# An antibody Fv against a Shewanella DUF2384 protein

The starting design was an antibody Fv, a heavy and a light variable domain, with no well-defined position on its target, a DUF2384 domain-containing protein from Shewanella sp. SG41-4. All structures and binding outcomes here came from computational prediction, and none was measured in an assay.

Target: MTTKDEFDALLINHDDVKKEVLALFNGRCDVALEWLKETRPQLMGVSPSSIIDTDKQRVLDLIFQIKTGDIS

Starting design: VH: QVQLQQPGAELVKPGTSMKLSCKASGYTFTDFYIHWVKQRPGQGLEWIGMIRVSKGSAKYNENFKSKATLTVDKSSSTAYMQFSSLTSEDSAVYYCVRLGDAYPGQIASLKYWGQGTTLTVSS VL: DIVLTQSPASLAVSLGQRATISCRASESVFLDLLNILHWYQQKPGQPPKLLIFRANLLESGIPVRFSGSGSRTDFTLTINPVEADDVATYYCHQNSKLPSTFGSGTKLEIK

Folding the sequences together gives this model.
């Protein structure tokens, strides 16, 4: 499975997150995939990918905080 | 075209309060934060704080928390910074600034600057 | 607070030569796989102007003779070749951790 295929599979029902995370990383799906899979202190130690199906808004809120510099 | 309009100069006496304005145009005011930056003559840049226009909520550099209050008036698309009890240490140029566009990824950068207000606090 | 240390404080460079400006952060500005470190040019009587965002991305309308490099704590702005219009003060800026902070500035002159 290629990086692109894994990225697309992870976000198959999440076009909103897909758009936002690609914008964040200038279209680089390899970097975006790494970001989605890594655990984040801002998410209480879980990864964006682990909660995207159950609490997508927390993932979108995190992306917004990064975009705006409004950390915490 | 994004513009932030500030008055060019203000002359005030020590111990007074005053409110600096920053009129935004050319974009949807509530979609962006407004940042404020201080620059003393011949010196570097110091971040004062930022305000999330949509919510009216602000975060401050601790060094300015007792000095400055950030507010917005959504109906006039204007951001304000209010000073408490001015001193000569407050004499500086004050800029309001909007972040760069989220697309294509100008994230957390200070792109659109007002021309600055030169504040002179003098007896 | 993240302290940004710029060097040198001033720099004199001949027209057509390379100028190199350093910015060192007291802690990493690498957040969520992004280096949240920006470069600005400021000429007297003007507000700062964004040159480079996120360490190495060139702002629209900025000449390609400006470039940025580095990661985490060590960053470099390069101007090559230097032209007369580049006489200004240059600042690095981090927005990875509040409070947002700026470097002390580097004044570029033509010798």
């Amino acid at each position: 499975m290629t990086t692109k295929d894994e990225f697309d599979a992870l976000l198959i029902n999440h076009d909103d997150v897909k758009k936002e995370v690609l914008a964040l990383f200038n279209g680089r799906c390899d970097v975006a995939l790494e970001w989605l899979k890594e655990t984040r202190p801002q998410l209480m130690g879980v990864s964006p990918s682990s909660i995207i199906d159950t609490d997508k808004q927390r993932v979108l809120d995190l992306i917004f905080q990064i975009k705006t510099g409004d950390i915490s | 075209q994004v513009q932030l309009q500030q008055p060019g100069a203000e002359l005030v006496k020590p111990g007074t309060s005053m409110k600096l304005s920053c009129k935004a145009s050319g974009y949807t005011f509530t979609d962006f934060y407004i940042h404020w930056v201080k620059q003393r003559p011949g010196q570097g840049l110091e971040w004062i704080g930022m305000i999330r226009v949509s919510k009216g909520s602000a975060k401050y550099n601790e060094n300015f928390k007792s000095k400055a209050t950030l507010t917005v008036d959504k109906s006039s698309s204007t951001a304000y910074m209010q000073f408490s009890s001015l001193t000569s240490e407050d004499s500086a140029v004050y800029y309001c600034v909007r972040l760069g566009d989220a697309y294509p990824g100008q994230i957390a950068s200070l792109k659109y600057w007002g021309q600055g207000t030169t504040l002179t606090v003098s007896s | 607070d993240i302290v940004l240390t710029q060097s040198p404080a001033s720099l004199a460079v001949s027209l057509g030569q390379r100028a190199t400006i350093s910015c060192r952060a007291s802690e990493s500005v690498f957040l969520d796989l992004l280096n949240i470190l920006h470069w600005y040019q400021q000429k007297p009587g003007q507000p700062p102007k964004l040159l480079i965002f996120r360490a190495n991305l060139l702002e629209s309308g900025i000449p390609v003779r400006f470039s940025g490099s580095g990661s985490r704590t060590d960053f470099t702005l390069t101007i090559n070749p230097v032209e007369a219009d580049d006489v200004a003060t240059y600042y690095c800026h981090q927005n990875s951790k509040l409070p947002s902070t700026f470097g002390s500035g580097t004044k570029l002159e033509i010798k």

Residues are numbered sequentially along each chain, and those labelled heavy or light belong to the antibody. Each mutant was built on the running best and compared with it.

## The CDR loops of both chains

The first mutant was heavy I107S, in CDR-H3, where the isoleucine had no assignable contacts. For binding to the target, the substitution was predicted to be detrimental. The pose stayed uncertain, so no contact explained the result.

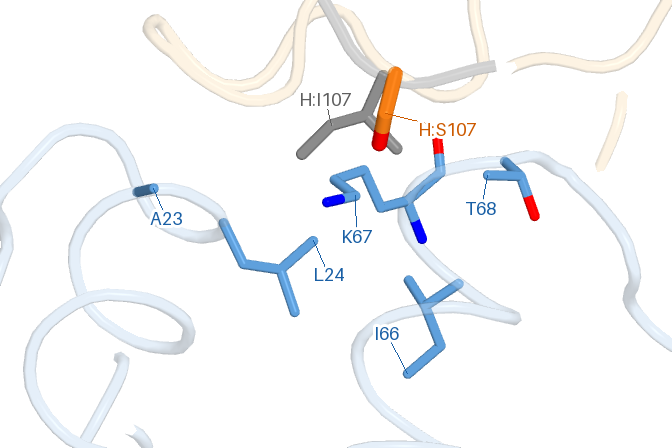
Heavy I107S with target L24, I66 and K67, showing the old side chain in gray, the new one in orange and target residues in blue. Each close-up shows one of several predicted models, with close polar atoms joined by dashes; the discussion ignores those that don't recur across predictions.

Next came heavy Y33L in CDR-H1 with light D32T in CDR-L1, neither old residue having a known partner. Introducing the pair lowered predicted binding. It removed an aromatic ring and a negative charge, but the pose was still unresolved and neither loss could be singled out.

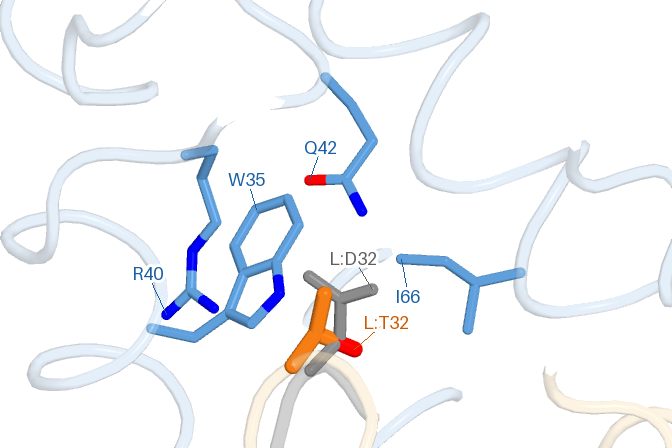
Light D32T with target W35, R40, Q42 and I66.

Light L34G in CDR-L1 and light L98H in CDR-L3 replaced two leucines whose contacts were likewise unknown. Under these substitutions, predicted binding was worse. Giving up hydrophobic surface may have mattered, though there was no reliable pose to check against.

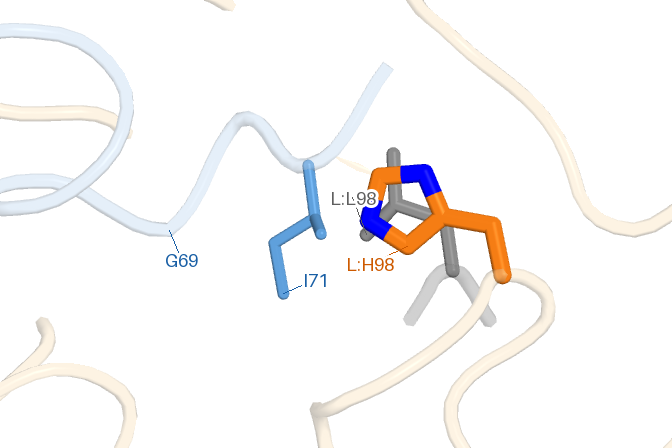
Light L98H with target G69 and I71.

## The heavy chain's CDR-H3 and CDR-H2

Heavy A102S added a hydroxyl to a CDR-H3 alanine with no established contacts. Predicted binding after this substitution improved, and the mutant became the running best. The Fv now had a defined pose, in which the serine only grazed target A23 and K67. Such light contact hardly explained the gain, and an effect on the loop's shape was one possibility.

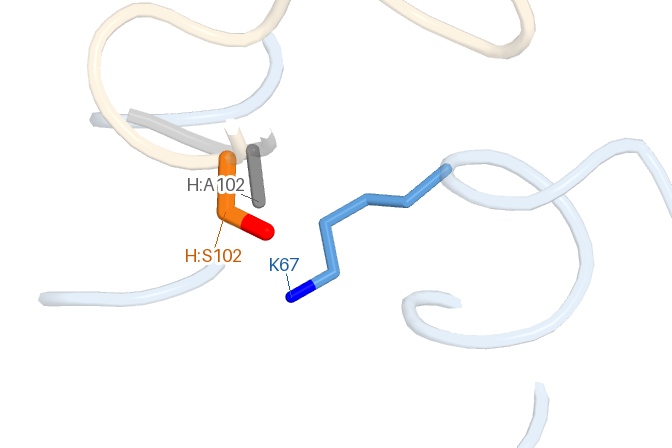
Heavy A102S with target K67.

Heavy R52I changed a CDR-H2 arginine that lay against target F64. Introduced into this binder, it was a large setback for predicted binding. The pose became uncertain. Arginine's long chain and flat, charged tip suit an aromatic ring, and the shorter, branched isoleucine probably could not stand in for them.

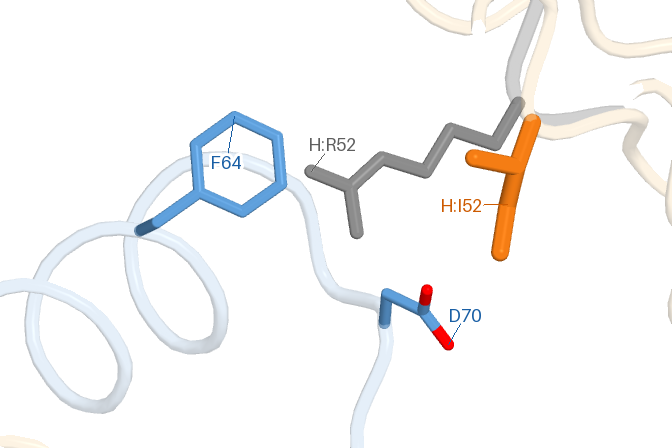
Heavy R52I, laid onto the earlier design's pose, with target F64 and D70.

Heavy P104K replaced a CDR-H3 proline that brushed target A23 and N26. For binding to the target, the model found it detrimental. No clear pose remained. Since the proline touched so little, its contribution may have been to stiffen the loop, which lysine would not do.

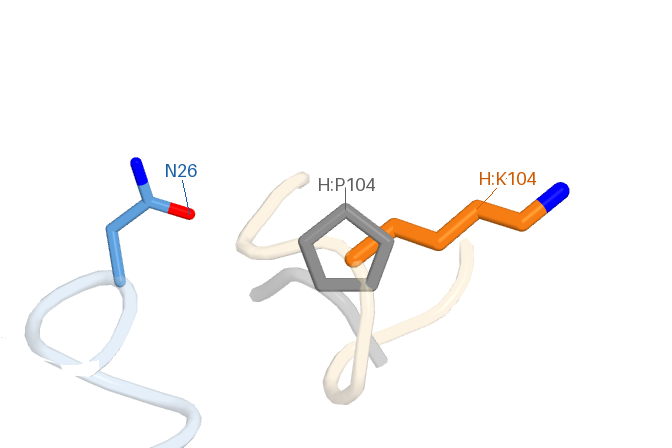
Heavy P104K with target N26.

The next mutant combined heavy L99I and heavy A108P. The leucine had rested on target T68, and the alanine had shared a backbone-to-backbone hydrogen bond with target K67. Introducing both sharply lowered predicted binding, and the Fv lost its defined position. Proline has no backbone NH and restricts the chain, while isoleucine branches closer to the backbone than leucine does. Either could have disturbed the fit along target K67 and T68.

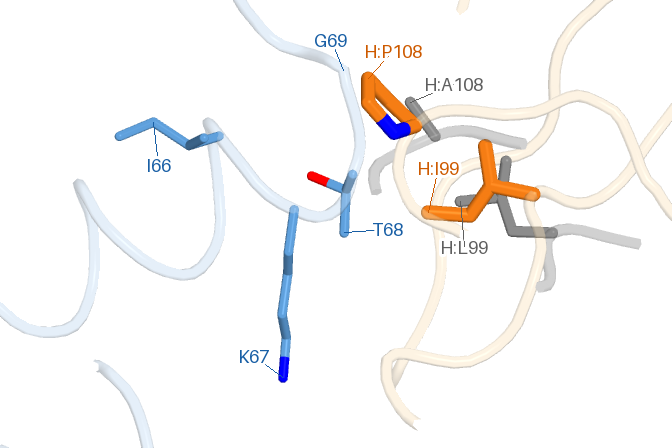
Heavy A108P and heavy L99I with target I66, K67, T68 and G69.

## The light chain's polar contacts and heavy L99

Heavy L99T came with light R54K in CDR-L2. Heavy L99 had packed against target T68, and light R54 had hydrogen-bonded to target N26 and the backbone of target L24. Under the two substitutions, predicted binding was far worse, with no dependable pose. Both side chains had been shortened, and this mutant alone could not say which mattered.

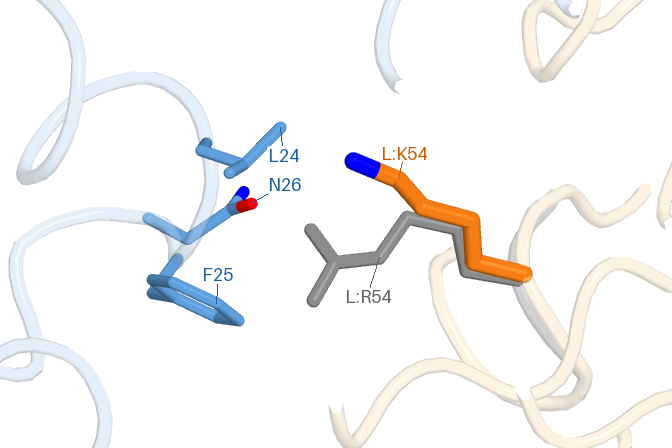
Light R54K, laid onto the earlier design's pose, with target L24, F25 and N26.

Light D32L changed a well-connected aspartate. It had formed a salt bridge with target R40, hydrogen-bonded to target W35 and Q42, and packed against target W35 and I66. Predicted binding after the substitution was greatly reduced, and the model could no longer place the Fv with confidence. Leucine is similar in shape, but its side chain has no charge and makes no hydrogen bonds, so this patch probably needed the carboxylate.

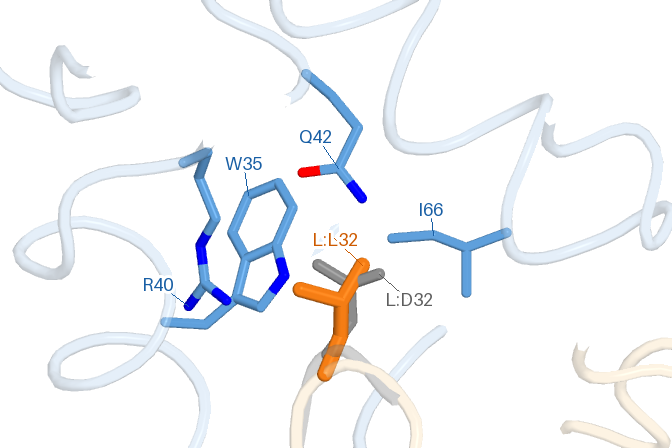
Light D32L with target W35, R40, Q42 and I66.

Light R54K was then made alone, at the arginine that bonded to target N26 and the backbone of target L24. Introduced into this binder, it was a predicted improvement, and it joined heavy A102S in the running best. Lysine kept the backbone bond but dropped the one to target N26. Elsewhere, heavy Y103 gained packing on target E20, while light L34 lost contact with target L24. The smaller charged tip may have let the loops settle differently. The result also pointed to heavy L99T as the likely problem in the earlier pair, perhaps because threonine was too small and polar to replace leucine against target T68.

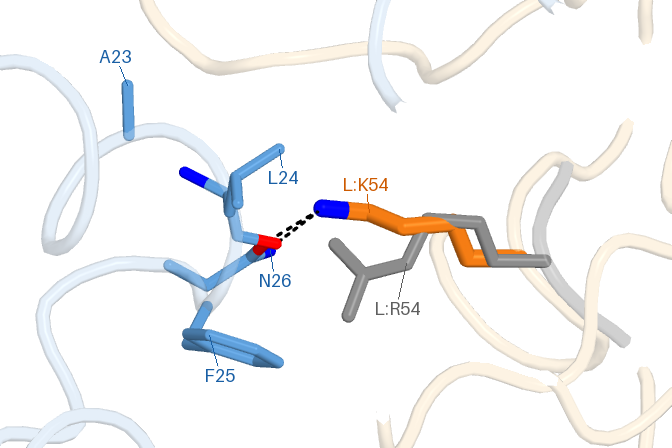
Light R54K with target A23, L24, F25 and N26.

## Around target L24 and I66, and the edges of the interface

Heavy I107V was paired with light N56D. The isoleucine had packed against target L24, while the CDR-L2 asparagine had no lasting contact. For binding to the target, the pair was predicted to be beneficial, and both were carried forward. The valine packed against target I66, and the new aspartate still had no steady partner. Light L34 regained target L24, light D32 picked up packing on target W35, and light K54 now reached target N26. Trimming one carbon while staying hydrophobic may have eased the fit, but an indirect effect of the added charge could not be excluded.

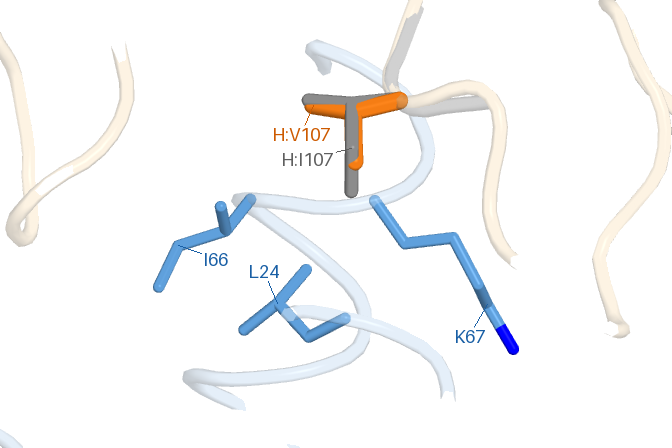
Heavy I107V with target L24, I66 and K67.

Heavy A58T enlarged a CDR-H2 residue that made no persistent contact. Introducing it left predicted binding about the same, and the running best kept its alanine. The threonine did not engage the target either, which likely explained the indifference.

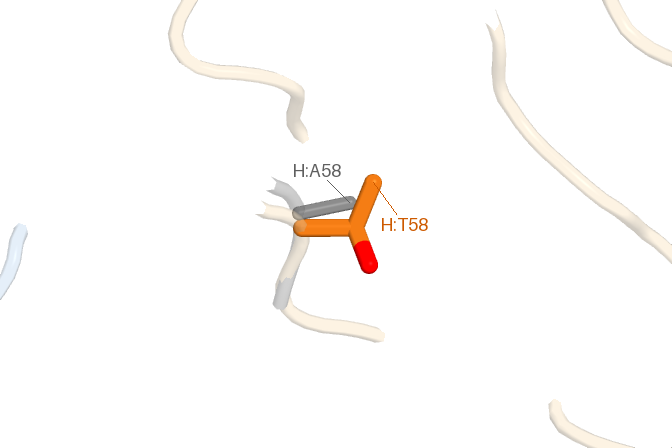
Heavy A58T, with no target residue close enough to be drawn.

Heavy V107Y and light L34Y put tyrosines where the valine had touched target I66 and the leucine had touched target L24 and F25. Under this pair, predicted binding was much worse, and the pose was no longer reliable. Two bulky rings may have overcrowded the hydrophobic patch, though one might have been enough.

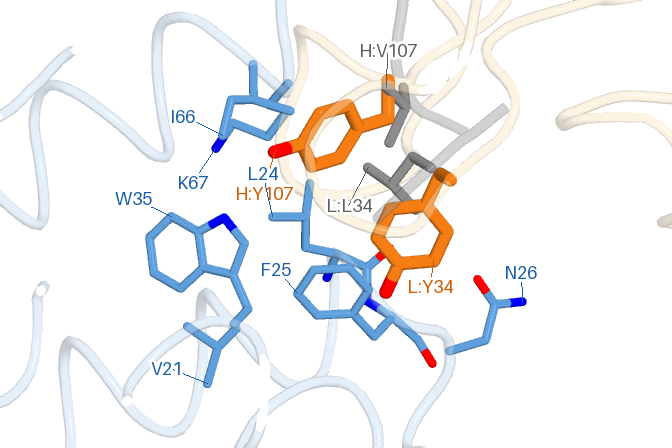
Heavy V107Y and light L34Y, laid onto the earlier design's pose, with target L24, F25, W35 and I66.

Light K54R restored the original arginine in place of a lysine that bonded to target N26 and the backbone of target L24. Predicted binding after the reversal fell steeply. Arginine made both of the same bonds, so the contacts did not account for the drop, but it agreed with the earlier preference for lysine.

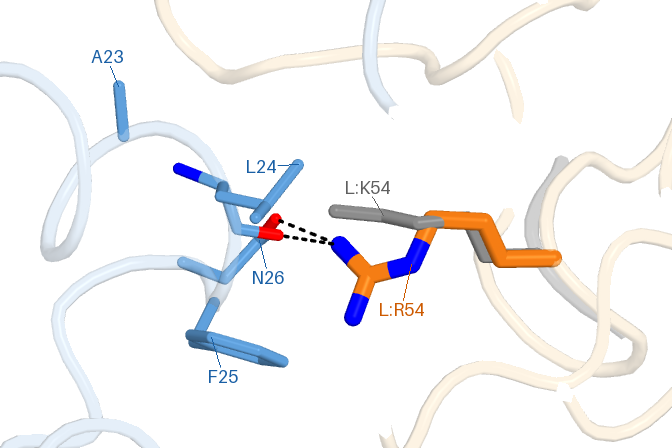
Light K54R with target A23, L24, F25 and N26.

Heavy F32Y, at a CDR-H1 residue with no steady contact, was combined with light K54R, again replacing the lysine bonded to target L24 and N26. Introduced together, they were a setback for predicted binding. The tyrosine found no partner, and the arginine kept only the bond to the backbone of target L24. The decline was milder than with light K54R alone, so heavy F32Y may have offset some of it by a route the contacts did not reveal.

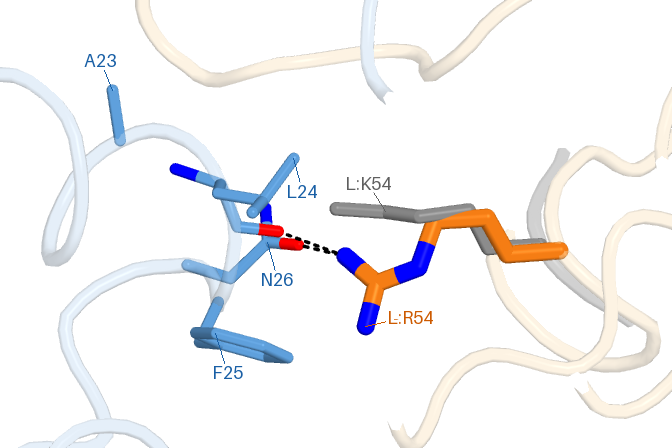
Light K54R with target A23, L24, F25 and N26.

## The whole interface

The best design overall carried heavy A102S, heavy I107V, light R54K and light N56D. It had a confidently modelled interface and was predicted to bind far better than the start.

Final design: VH: QVQLQQPGAELVKPGTSMKLSCKASGYTFTDFYIHWVKQRPGQGLEWIGMIRVSKGSAKYNENFKSKATLTVDKSSSTAYMQFSSLTSEDSAVYYCVRLGDSYPGQVASLKYWGQGTTLTVSS VL: DIVLTQSPASLAVSLGQRATISCRASESVFLDLLNILHWYQQKPGQPPKLLIFKADLLESGIPVRFSGSGSRTDFTLTINPVEADDVATYYCHQNSKLPSTFGSGTKLEIK

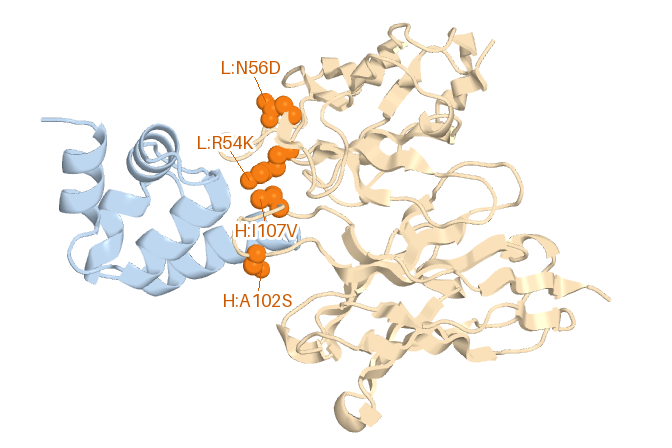
The final complex, with the target in pale blue, the binder in pale orange and side chains that differ from the start as orange spheres.

## What this target wants

The predictions favored aliphatic side chains of moderate size on the target's hydrophobic helical surface: heavy V107 on target I66, heavy L99 on target T68, and light L34 on target L24 and F25. Light L33, never varied, covered target F25, V31, E34 and W35.

Among charged residues, they favored aspartate at light 32 for target R40, W35 and Q42, arginine at heavy 52 against target F64, and lysine at light 54 for target N26 and the L24 backbone. Heavy Y33 and K59 bonded to target D70, and heavy Y103 to target E20, though none was tested alone. CDR-H3 added backbone bonds from heavy G105 to target A23 and from heavy A108 to target K67, and did better with serine at heavy 102 and proline at heavy 104.

The predictions argued against hydrophobic replacements for light D32 or heavy R52, arginine at light 54, and small polar residues at heavy 99 or 107. Proline at heavy 108 and tyrosines at heavy 107 and light 34 also looked risky, although those were only tried in pairs.